# Designing a Nanobody Against an Excisionase-Family Protein

A leucine on a target helix, next to a glutamate, lies beneath two nanobody loops in the starting model. The target is an excisionase-family DNA binding domain-containing protein from Sulfobacillus thermosulfidooxidans.

Target sequence: MANTTKDYYTVTDVAELLAISPDTVRRLLANGQMPGVKISPRIWRIPVAAFQTWLTDRGNQEGKAL

Starting nanobody: DVQLQESGGGSVQAGGSLTLSCTASGLTYSLDRMGWYRQAPGKERELIATILSNGFIRYKDSVQGRFIITRDNTGDNTKSTVTLQMNRLKPEDTAVYYCNTLDLVRRLHTWGQGTRVTVSS

A model of the two together, with the target as the first chain:
């Protein structure tokens, strides 16, 4: 069975990866501080590539707390 | 099933150093996040440091600059090791330290048994 490449994270995925609450992830998305696409009124998708770039940019700025 | 083996705890005087180690075995693929939590007597368990598979690191503010998390990538995809070098230890660092891993695909958190760290003034 072929592995499926994941193109997007959910809010829950990102919350798990960063060890923060889903509400914090939603706040970062709503404020434009984290890259994401709102595909319906309550559903966000976070492009994996954009997320990895976003993490790299934050790491270059020190390990800043979220 | 992922199995965690923790080591490195013990007692030191304030200003001293300890290194904690955690090896995750039984892996069939890379873990998305590895990290360390601690729980002091009478307090809630708290996140200390995490490292993602891509190398992104986060620290709790109170340990940043004193603690260093590293992750060993081997050619053997059945194991992964994370370490926590703890420097300039303070009595408030006294706690049981727990290794934690995340497998995002399976939504599986695995916890170590805990290793006690005691820092005397």
């Amino acid at each position: 069975m072929a592995n499926t490449t994941k193109d997007y994270y959910t809010v829950t995925d990102v919350a798990e990866l960063l060890a923060i609450s889903p509400d914090t992830v939603r706040r970062l998305l709503a404020n434009g501080q984290m890259p994401g696409v709102k595909i319906s009124p309550r559903i966000w998708r976070i492009p994996v590539a954009a997320f990895q770039t976003w993490l790299t940019d934050r790491g270059n700025q020190e390990g800043k707390a979220l | 099933d992922v199995q965690l083996q923790e080591s490195g705890g013990g007692s030191v005087q304030a200003g001293g150093s300890l290194t904690l180690s955690c090896t995750a075995s039984g892996l069939t693929y890379s873990l998305d996040r590895m990290g360390w939590y601690r729980q002091a007597p009478g307090k809630e368990r708290e996140l200390i440091a995490t490292i993602l598979s891509n190398g992104f690191i986060r620290y709790k503010d109170s340990v940043q600059g004193r603690f260093i998390i590293t992750r060993d990538n081997t050619g053997d995809n059945t194991k992964s090791t994370v370490t926590l070098q703890m420097n300039r230890l303070k009595p408030e660092d006294t706690a049981v330290y727990y290794c934690n891993t995340l497998d995002l695909v399976r939504r599986l958190h695995t916890w170590g048994q805990g290793t006690r760290v005691t820092v005397s003034s």

All structures and binding effects here come from prediction, not laboratory testing. Numbering runs sequentially along each chain rather than following an antibody scheme. Mutations are always in the nanobody, and each design is built on and compared with the template, the best design so far.

## The three binding loops

Problem 1. Does D103→S strengthen or weaken the complex?

Solution. It is predicted to do neither. Neither side chain at this CDR3 position touches the target steadily. Binder R33 gains packing against target L17, but the template stays.

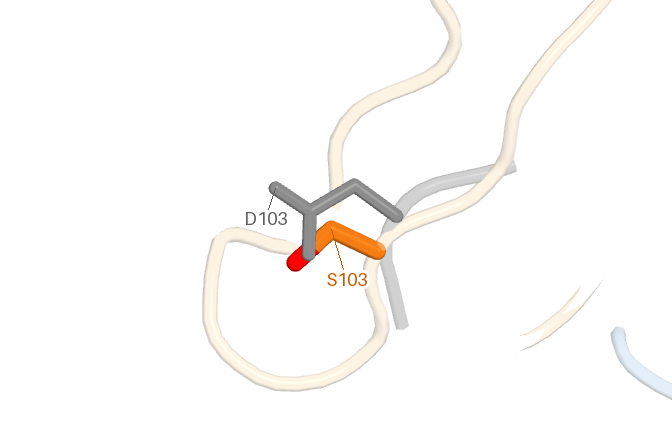
D103→S, with no target residue close enough to draw; close-ups show old side chains in gray, new ones in orange and target residues in blue. Throughout, dashed lines are the polar contacts of just the one model drawn; some don't hold up in repeat predictions, and the text doesn't count them.

Problem 2. I need a binder at least as good as the template. Does F56→M with L104→W clear that bar?

Solution. No, it is predicted to fall far short. In the template, F56 in CDR2 rests on target L55, and L104 in CDR3 nestles against target Y9, D13 and L17. The variant has no reliable placement. Tryptophan may be too bulky, or methionine a poor substitute for a flat ring.

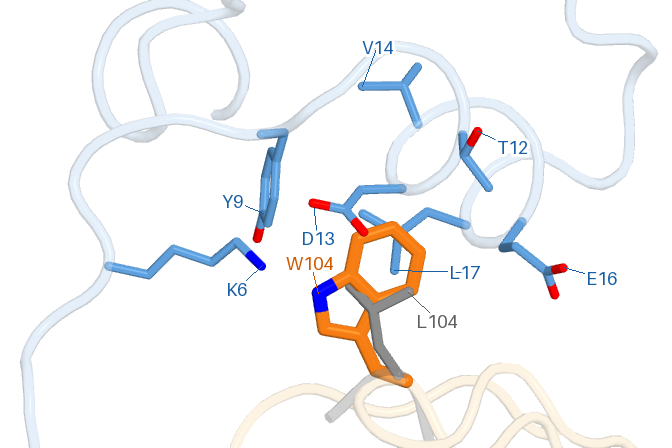
L104→W, overlaid on the template's pose, near target Y9, D13 and L17.

Problem 3. Evaluate R33→F with L102→Y: better binder, worse or equivalent?

Solution. A much worse binder is predicted, with no dependable docking arrangement. R33 in CDR1 hydrogen-bonds to the backbone of target E16, which phenylalanine cannot do. L102 in CDR3 lies against target E16 and L17, where tyrosine may crowd the helix. Either mutation could be responsible.

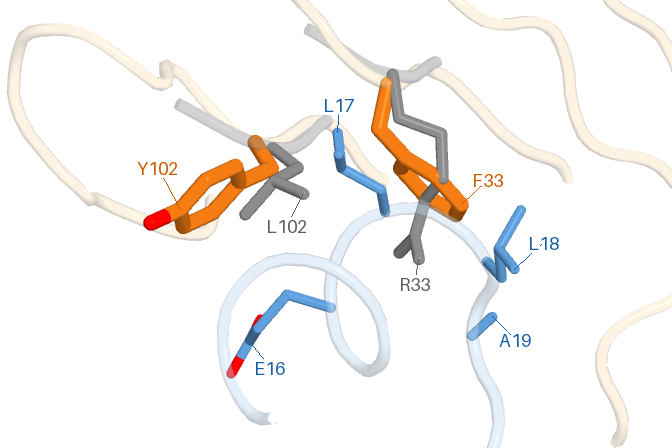
R33→F and L102→Y, overlaid on the template's pose, near target E16 and L17.

## CDR2 and its neighboring loops

Problem 4. Does N54→F with V105→S improve recognition of the target?

Solution. Yes, predicted recognition improves. Position 54 in CDR2 trades a hydrogen bond to target Q52 for packing across F51, Q52 and L55, a largely nonpolar helical patch that should suit a ring. In CDR3, V105 had no steady contact, and serine only grazes target N3. The ring is the likelier contributor, though this pair cannot establish that. Both mutations enter the template.

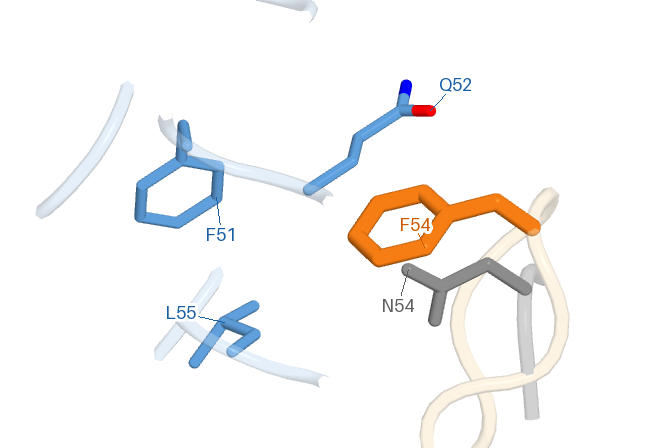
N54→F beside target F51, Q52 and L55.

Problem 5. Does R33→W reduce how well the binder holds the target?

Solution. Yes, the predicted hold is greatly reduced, and no convincing pose emerges. This single mutation removes the arginine that bonds to target E16's backbone. Tryptophan has a hydrogen-bond donor, but its rigid, uncharged rings probably cannot reach in the same way.

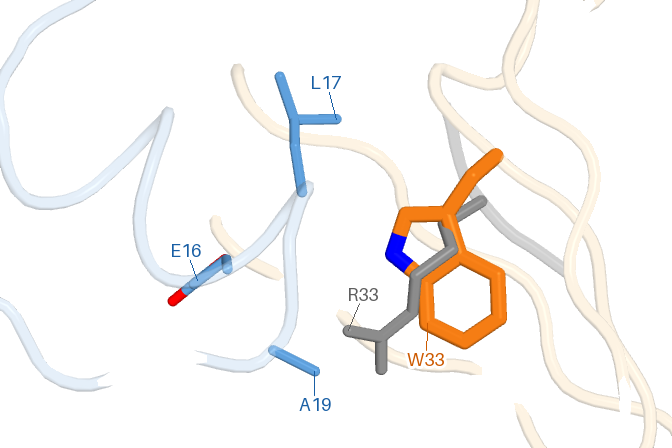
R33→W beside target E16, L17 and A19.

Problem 6. Do Y29→R, F54→G and R58→K together strengthen or weaken the complex?

Solution. They are predicted to weaken it. In CDR1, position 29 loses its faint contact with target M1 and N3. In CDR2, lysine 58 keeps the bond to target L18's backbone and adds one to A19's, while F56 gains contact with L18. Glycine 54, however, leaves the F51 patch uncovered, plausibly the main cost.

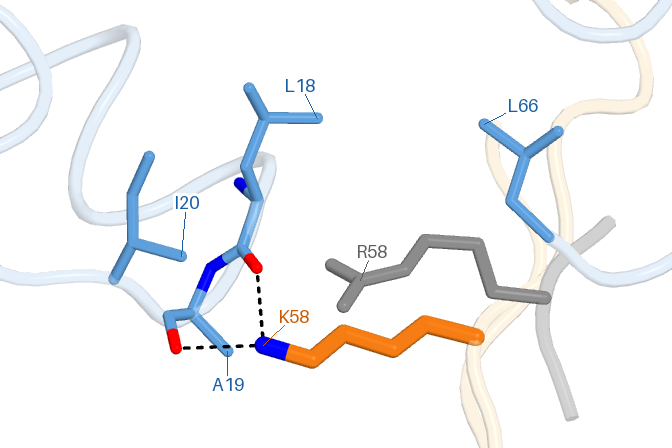
R58→K beside target L18, A19, I20 and L66.

Problem 7. Does the variant with F54→Y, L104→K and S105→N at least match the template?

Solution. No, it is expected to fall well below it, and it cannot be placed with confidence. Lysine replaces a leucine lying against target Y9, D13, E16 and L17, and may bury a charge despite the nearby acids. Tyrosine adds a hydroxyl at the F51 patch, while asparagine replaces a serine that only brushed target N3. Their effects cannot be separated.

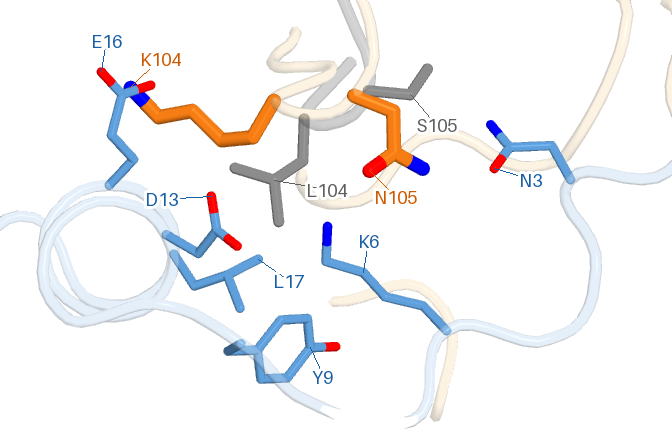
L104→K and S105→N, overlaid on the template's pose, near target N3, Y9, D13 and L17.

## Around the target's D13–A19 stretch

Problem 8. Evaluate R33→F with R58→L: better, worse or equivalent?

Solution. The prediction is far worse, with no trustworthy pose. In the template, these arginines hydrogen-bond to the backbone of target E16 and L18, respectively. Carbonyls near a helix end often welcome positively charged donors, and neither replacement side chain can serve as one.

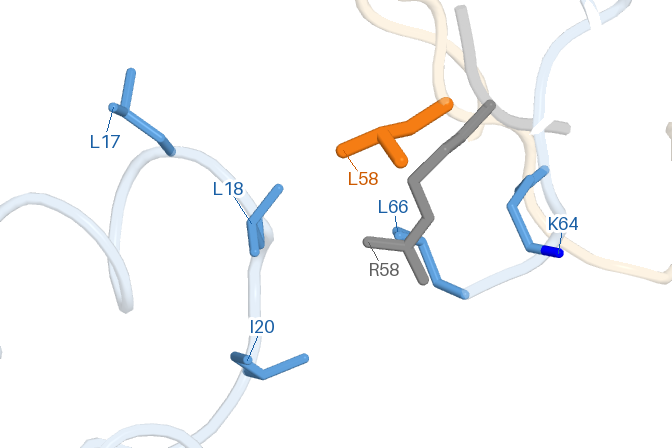
R58→L beside target L17, L18, I20, K64 and L66.

Problem 9. Do R33→K, S105→A and R107→N improve recognition?

Solution. No, modelled recognition worsens sharply. Lysine 33 keeps the E16 backbone bond and also bonds to and lies against target L17. Alanine 105 loses a marginal touch on target N3. Asparagine 107 in CDR3 gives up both packing on target T12 and a salt bridge to D13. The binder shifts, bringing F56 against target G59. The lost salt bridge is a reasonable suspect, though it is not tested alone.

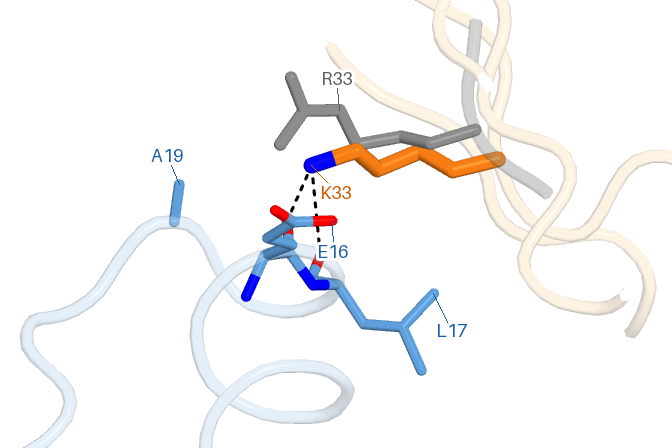
R33→K beside target E16, L17 and A19.

## The edges of the interface

Problem 10. Does L108→E loosen the binder's hold?

Solution. No, the computed hold is about the same. Neither residue at this CDR3 position engages the target steadily. Binder L47, R58 and Y59 gain contacts with the target's tail at A65 and L66, without a clear benefit. The mutation is not kept.

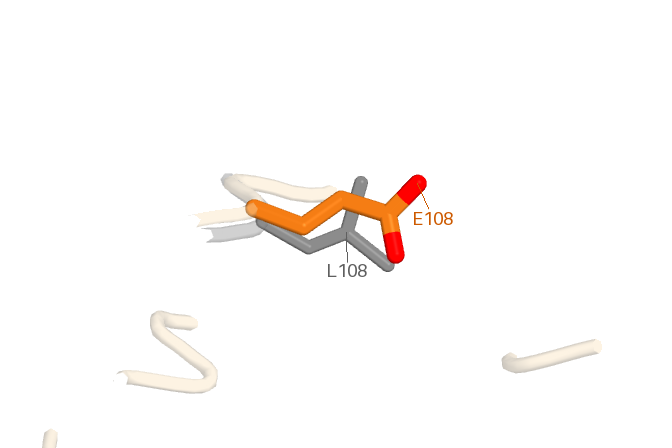
L108→E, with no target residue close enough to draw.

Problem 11. Does Y29→R with F54→L strengthen or weaken the complex?

Solution. It weakens the predicted complex. Arginine 29 again loses the light contact with target M1 and N3. Leucine 54 still meets target Q52 and L55 but misses F51, suggesting that it covers too little of the patch.

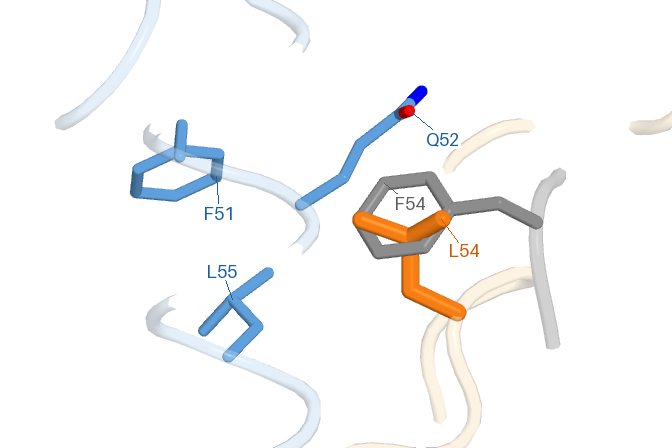
F54→L beside target F51, Q52 and L55.

Problem 12. I need to equal or beat the template. Does F54→L alone manage that?

Solution. No, it is predicted to fall short. Leucine now rests only on target Q52, and a new contact between binder F56 and target L18 does not compensate. This isolates position 54: being hydrophobic is apparently insufficient without the ring's breadth.

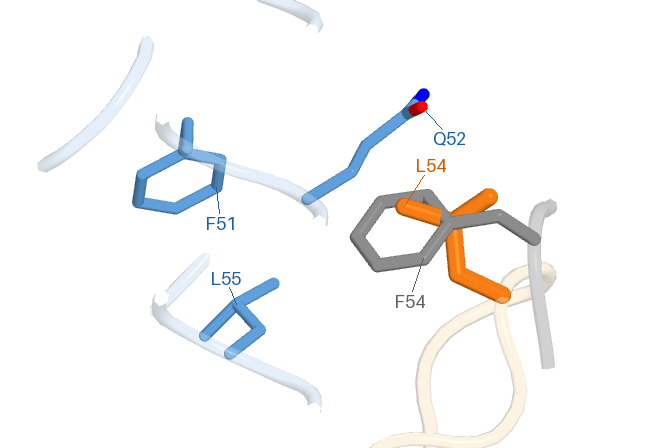
The single mutation F54→L near target F51, Q52 and L55.

## CDR3 and the surrounding surface

Problem 13. Evaluate D103→S on the present template: better, worse or equivalent?

Solution. A better binder is predicted, although the same mutation was neutral in the starting design. Neither residue has a steady target contact, so contacts do not explain the gain. Removing negative charge near the target's acidic helix might help, but that is conjecture. S103 joins the template.

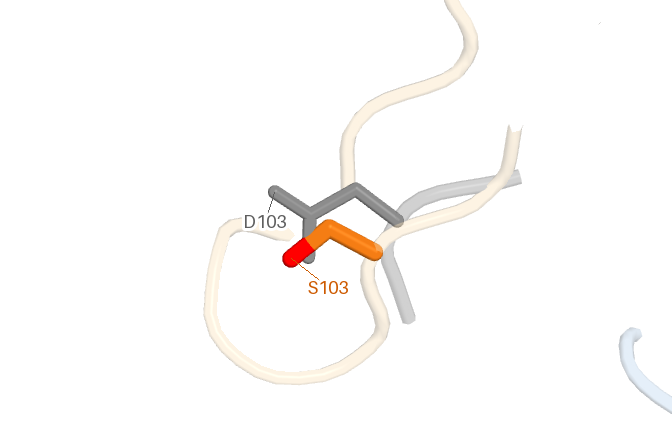
D103→S, with no target residue near enough to show.

Problem 14. Do Y59→I, L104→P and S105→P improve recognition?

Solution. No, predicted recognition is much poorer. Proline 104 keeps contact with target D13 but loses Y9 and L17, and position 105 remains out of contact. Consecutive prolines may also distort CDR3. There are gains: position 59 in CDR2 goes from grazing target L66 to backbone bonds with K64 and L66, binder D32 bonds to target Y9, and F56 meets target L18. They evidently do not offset the losses.

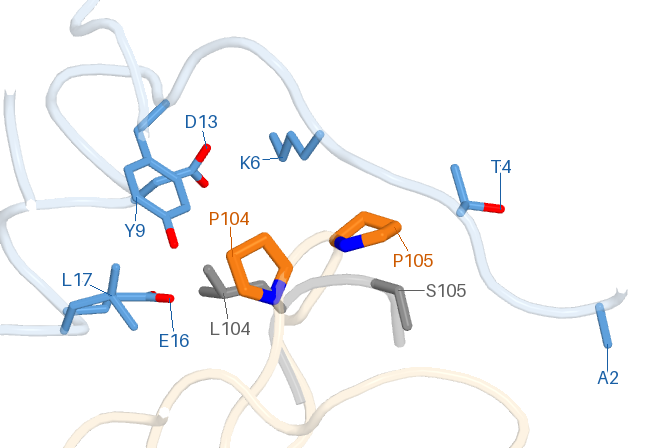
L104→P and S105→P near target Y9, D13, E16 and L17.

Problem 15. Do F54→D, L104→V and R107→K reduce the binder's hold?

Solution. Yes, the expected hold drops steeply, and the model finds no credible pose. Aspartate puts a charge where the ring covered target F51 and L55. Valine has less reach toward target Y9 and L17, and lysine may not reproduce arginine's salt bridge to D13. Any of these could contribute.

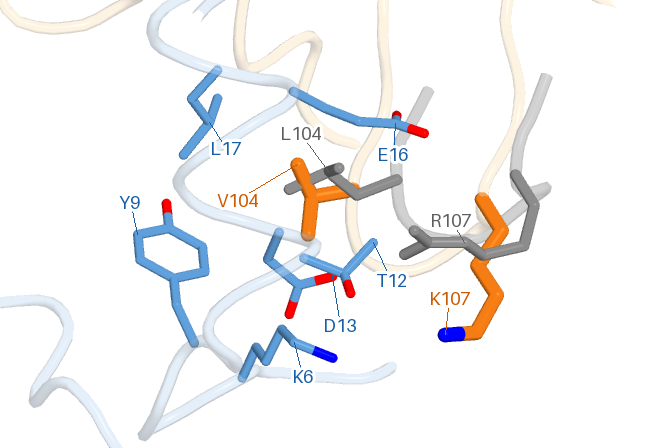
L104→V and R107→K near target Y9, T12, D13 and L17.

## Contacts along the target's helices and tail

Problem 16. Do T28→V, Y29→S and L102→I strengthen or weaken the complex?

Solution. They are predicted to strengthen it. In CDR1, position 28 stays clear of the target, while position 29 goes from no steady contact to brushing target N3. Isoleucine 102 only skims target E16, where leucine lay against E16 and L17. These contacts do not account for the improvement, and no single mutation can be credited. All three enter the template.

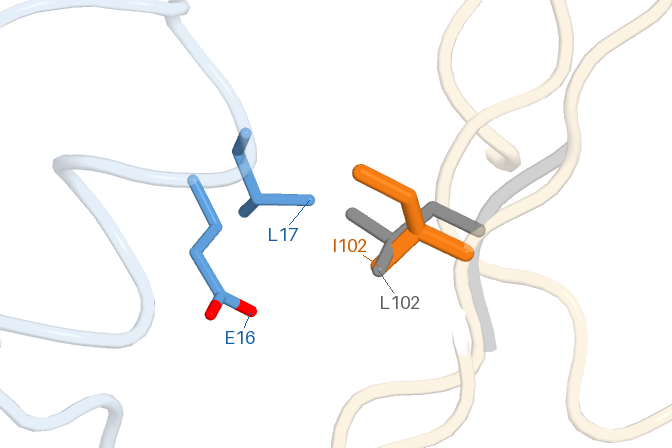
L102→I beside target E16 and L17.

Problem 17. Is a design with F54→N at least as good as the template?

Solution. No, its predicted binding is far weaker. The original asparagine makes only glancing contact with target Q52 and L55, where phenylalanine covered both and F51. The binder shifts, and Y59 loses its backbone bond to target L66. This reversal supports the ring's role in design 4 and suggests that it helps fix the binder's orientation.

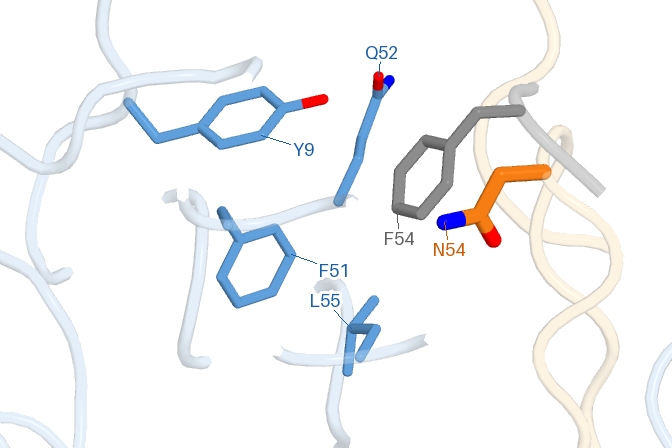
F54→N near target Y9, F51, Q52 and L55.

Problem 18. Evaluate R58→G: better, worse or equivalent?

Solution. The computed result is much worse. Here arginine bonds to the backbone of target L18 and A65 and lies against L66, linking the helix end to the tail. Glycine does none of this, and binder L52 also loses contact with target L17. The long side chain probably braces this part of the interface.

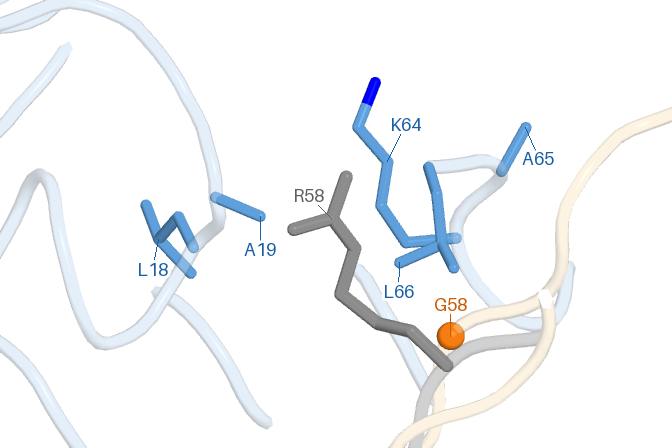
R58→G near target L18, A19, K64, A65 and L66.

## What this target wants

The best design is number 16, carrying T28→V, Y29→S, N54→F, L102→I, D103→S and V105→S. It is predicted to bind far better than the starting nanobody, with a confidently modelled interface.

Final nanobody: DVQLQESGGGSVQAGGSLTLSCTASGLVSSLDRMGWYRQAPGKERELIATILSFGFIRYKDSVQGRFIITRDNTGDNTKSTVTLQMNRLKPEDTAVYYCNTISLSRRLHTWGQGTRVTVSS

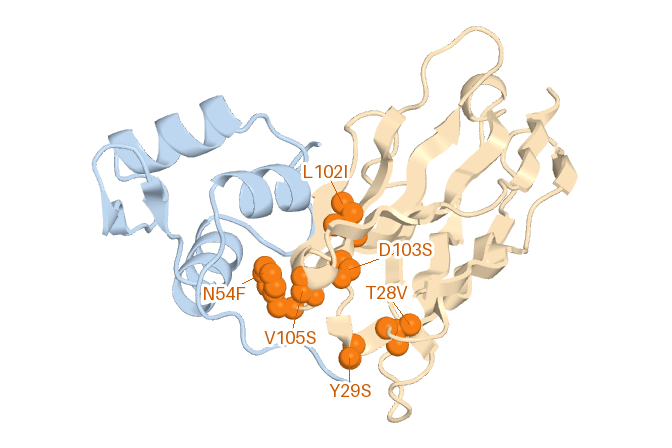
The final complex, with the target in pale blue, the binder in pale orange and side chains that differ from the start as orange spheres.

The predictions favor phenylalanine at binder position 54, covering target F51, Q52 and L55, with F56 alongside. They also favor long, positively charged donors: R33 for the backbone of target E16, and R58 for that of L18 and A65. Single mutations support positions 33, 54 and 58 most directly. Lysine can keep backbone bonds at 33 and 58, but appears only in designs that fare worse.

The favored interface also retains binder L104 against target Y9, D13, E16 and L17, and R107 paired with D13, although neither is mutated alone. Binder L52 rests on target L17, while framework L47 and the backbone of Y59 hold target L66. Serine at 103 and the combination of V28, S29 and I102 are favored for reasons the contacts leave open.

The predictions argue against aromatic rings at 33, smaller or charged residues at 54, and removing the side chain at 58. More tentatively, they discourage replacing leucine 104 or giving up the salt bridge at 107.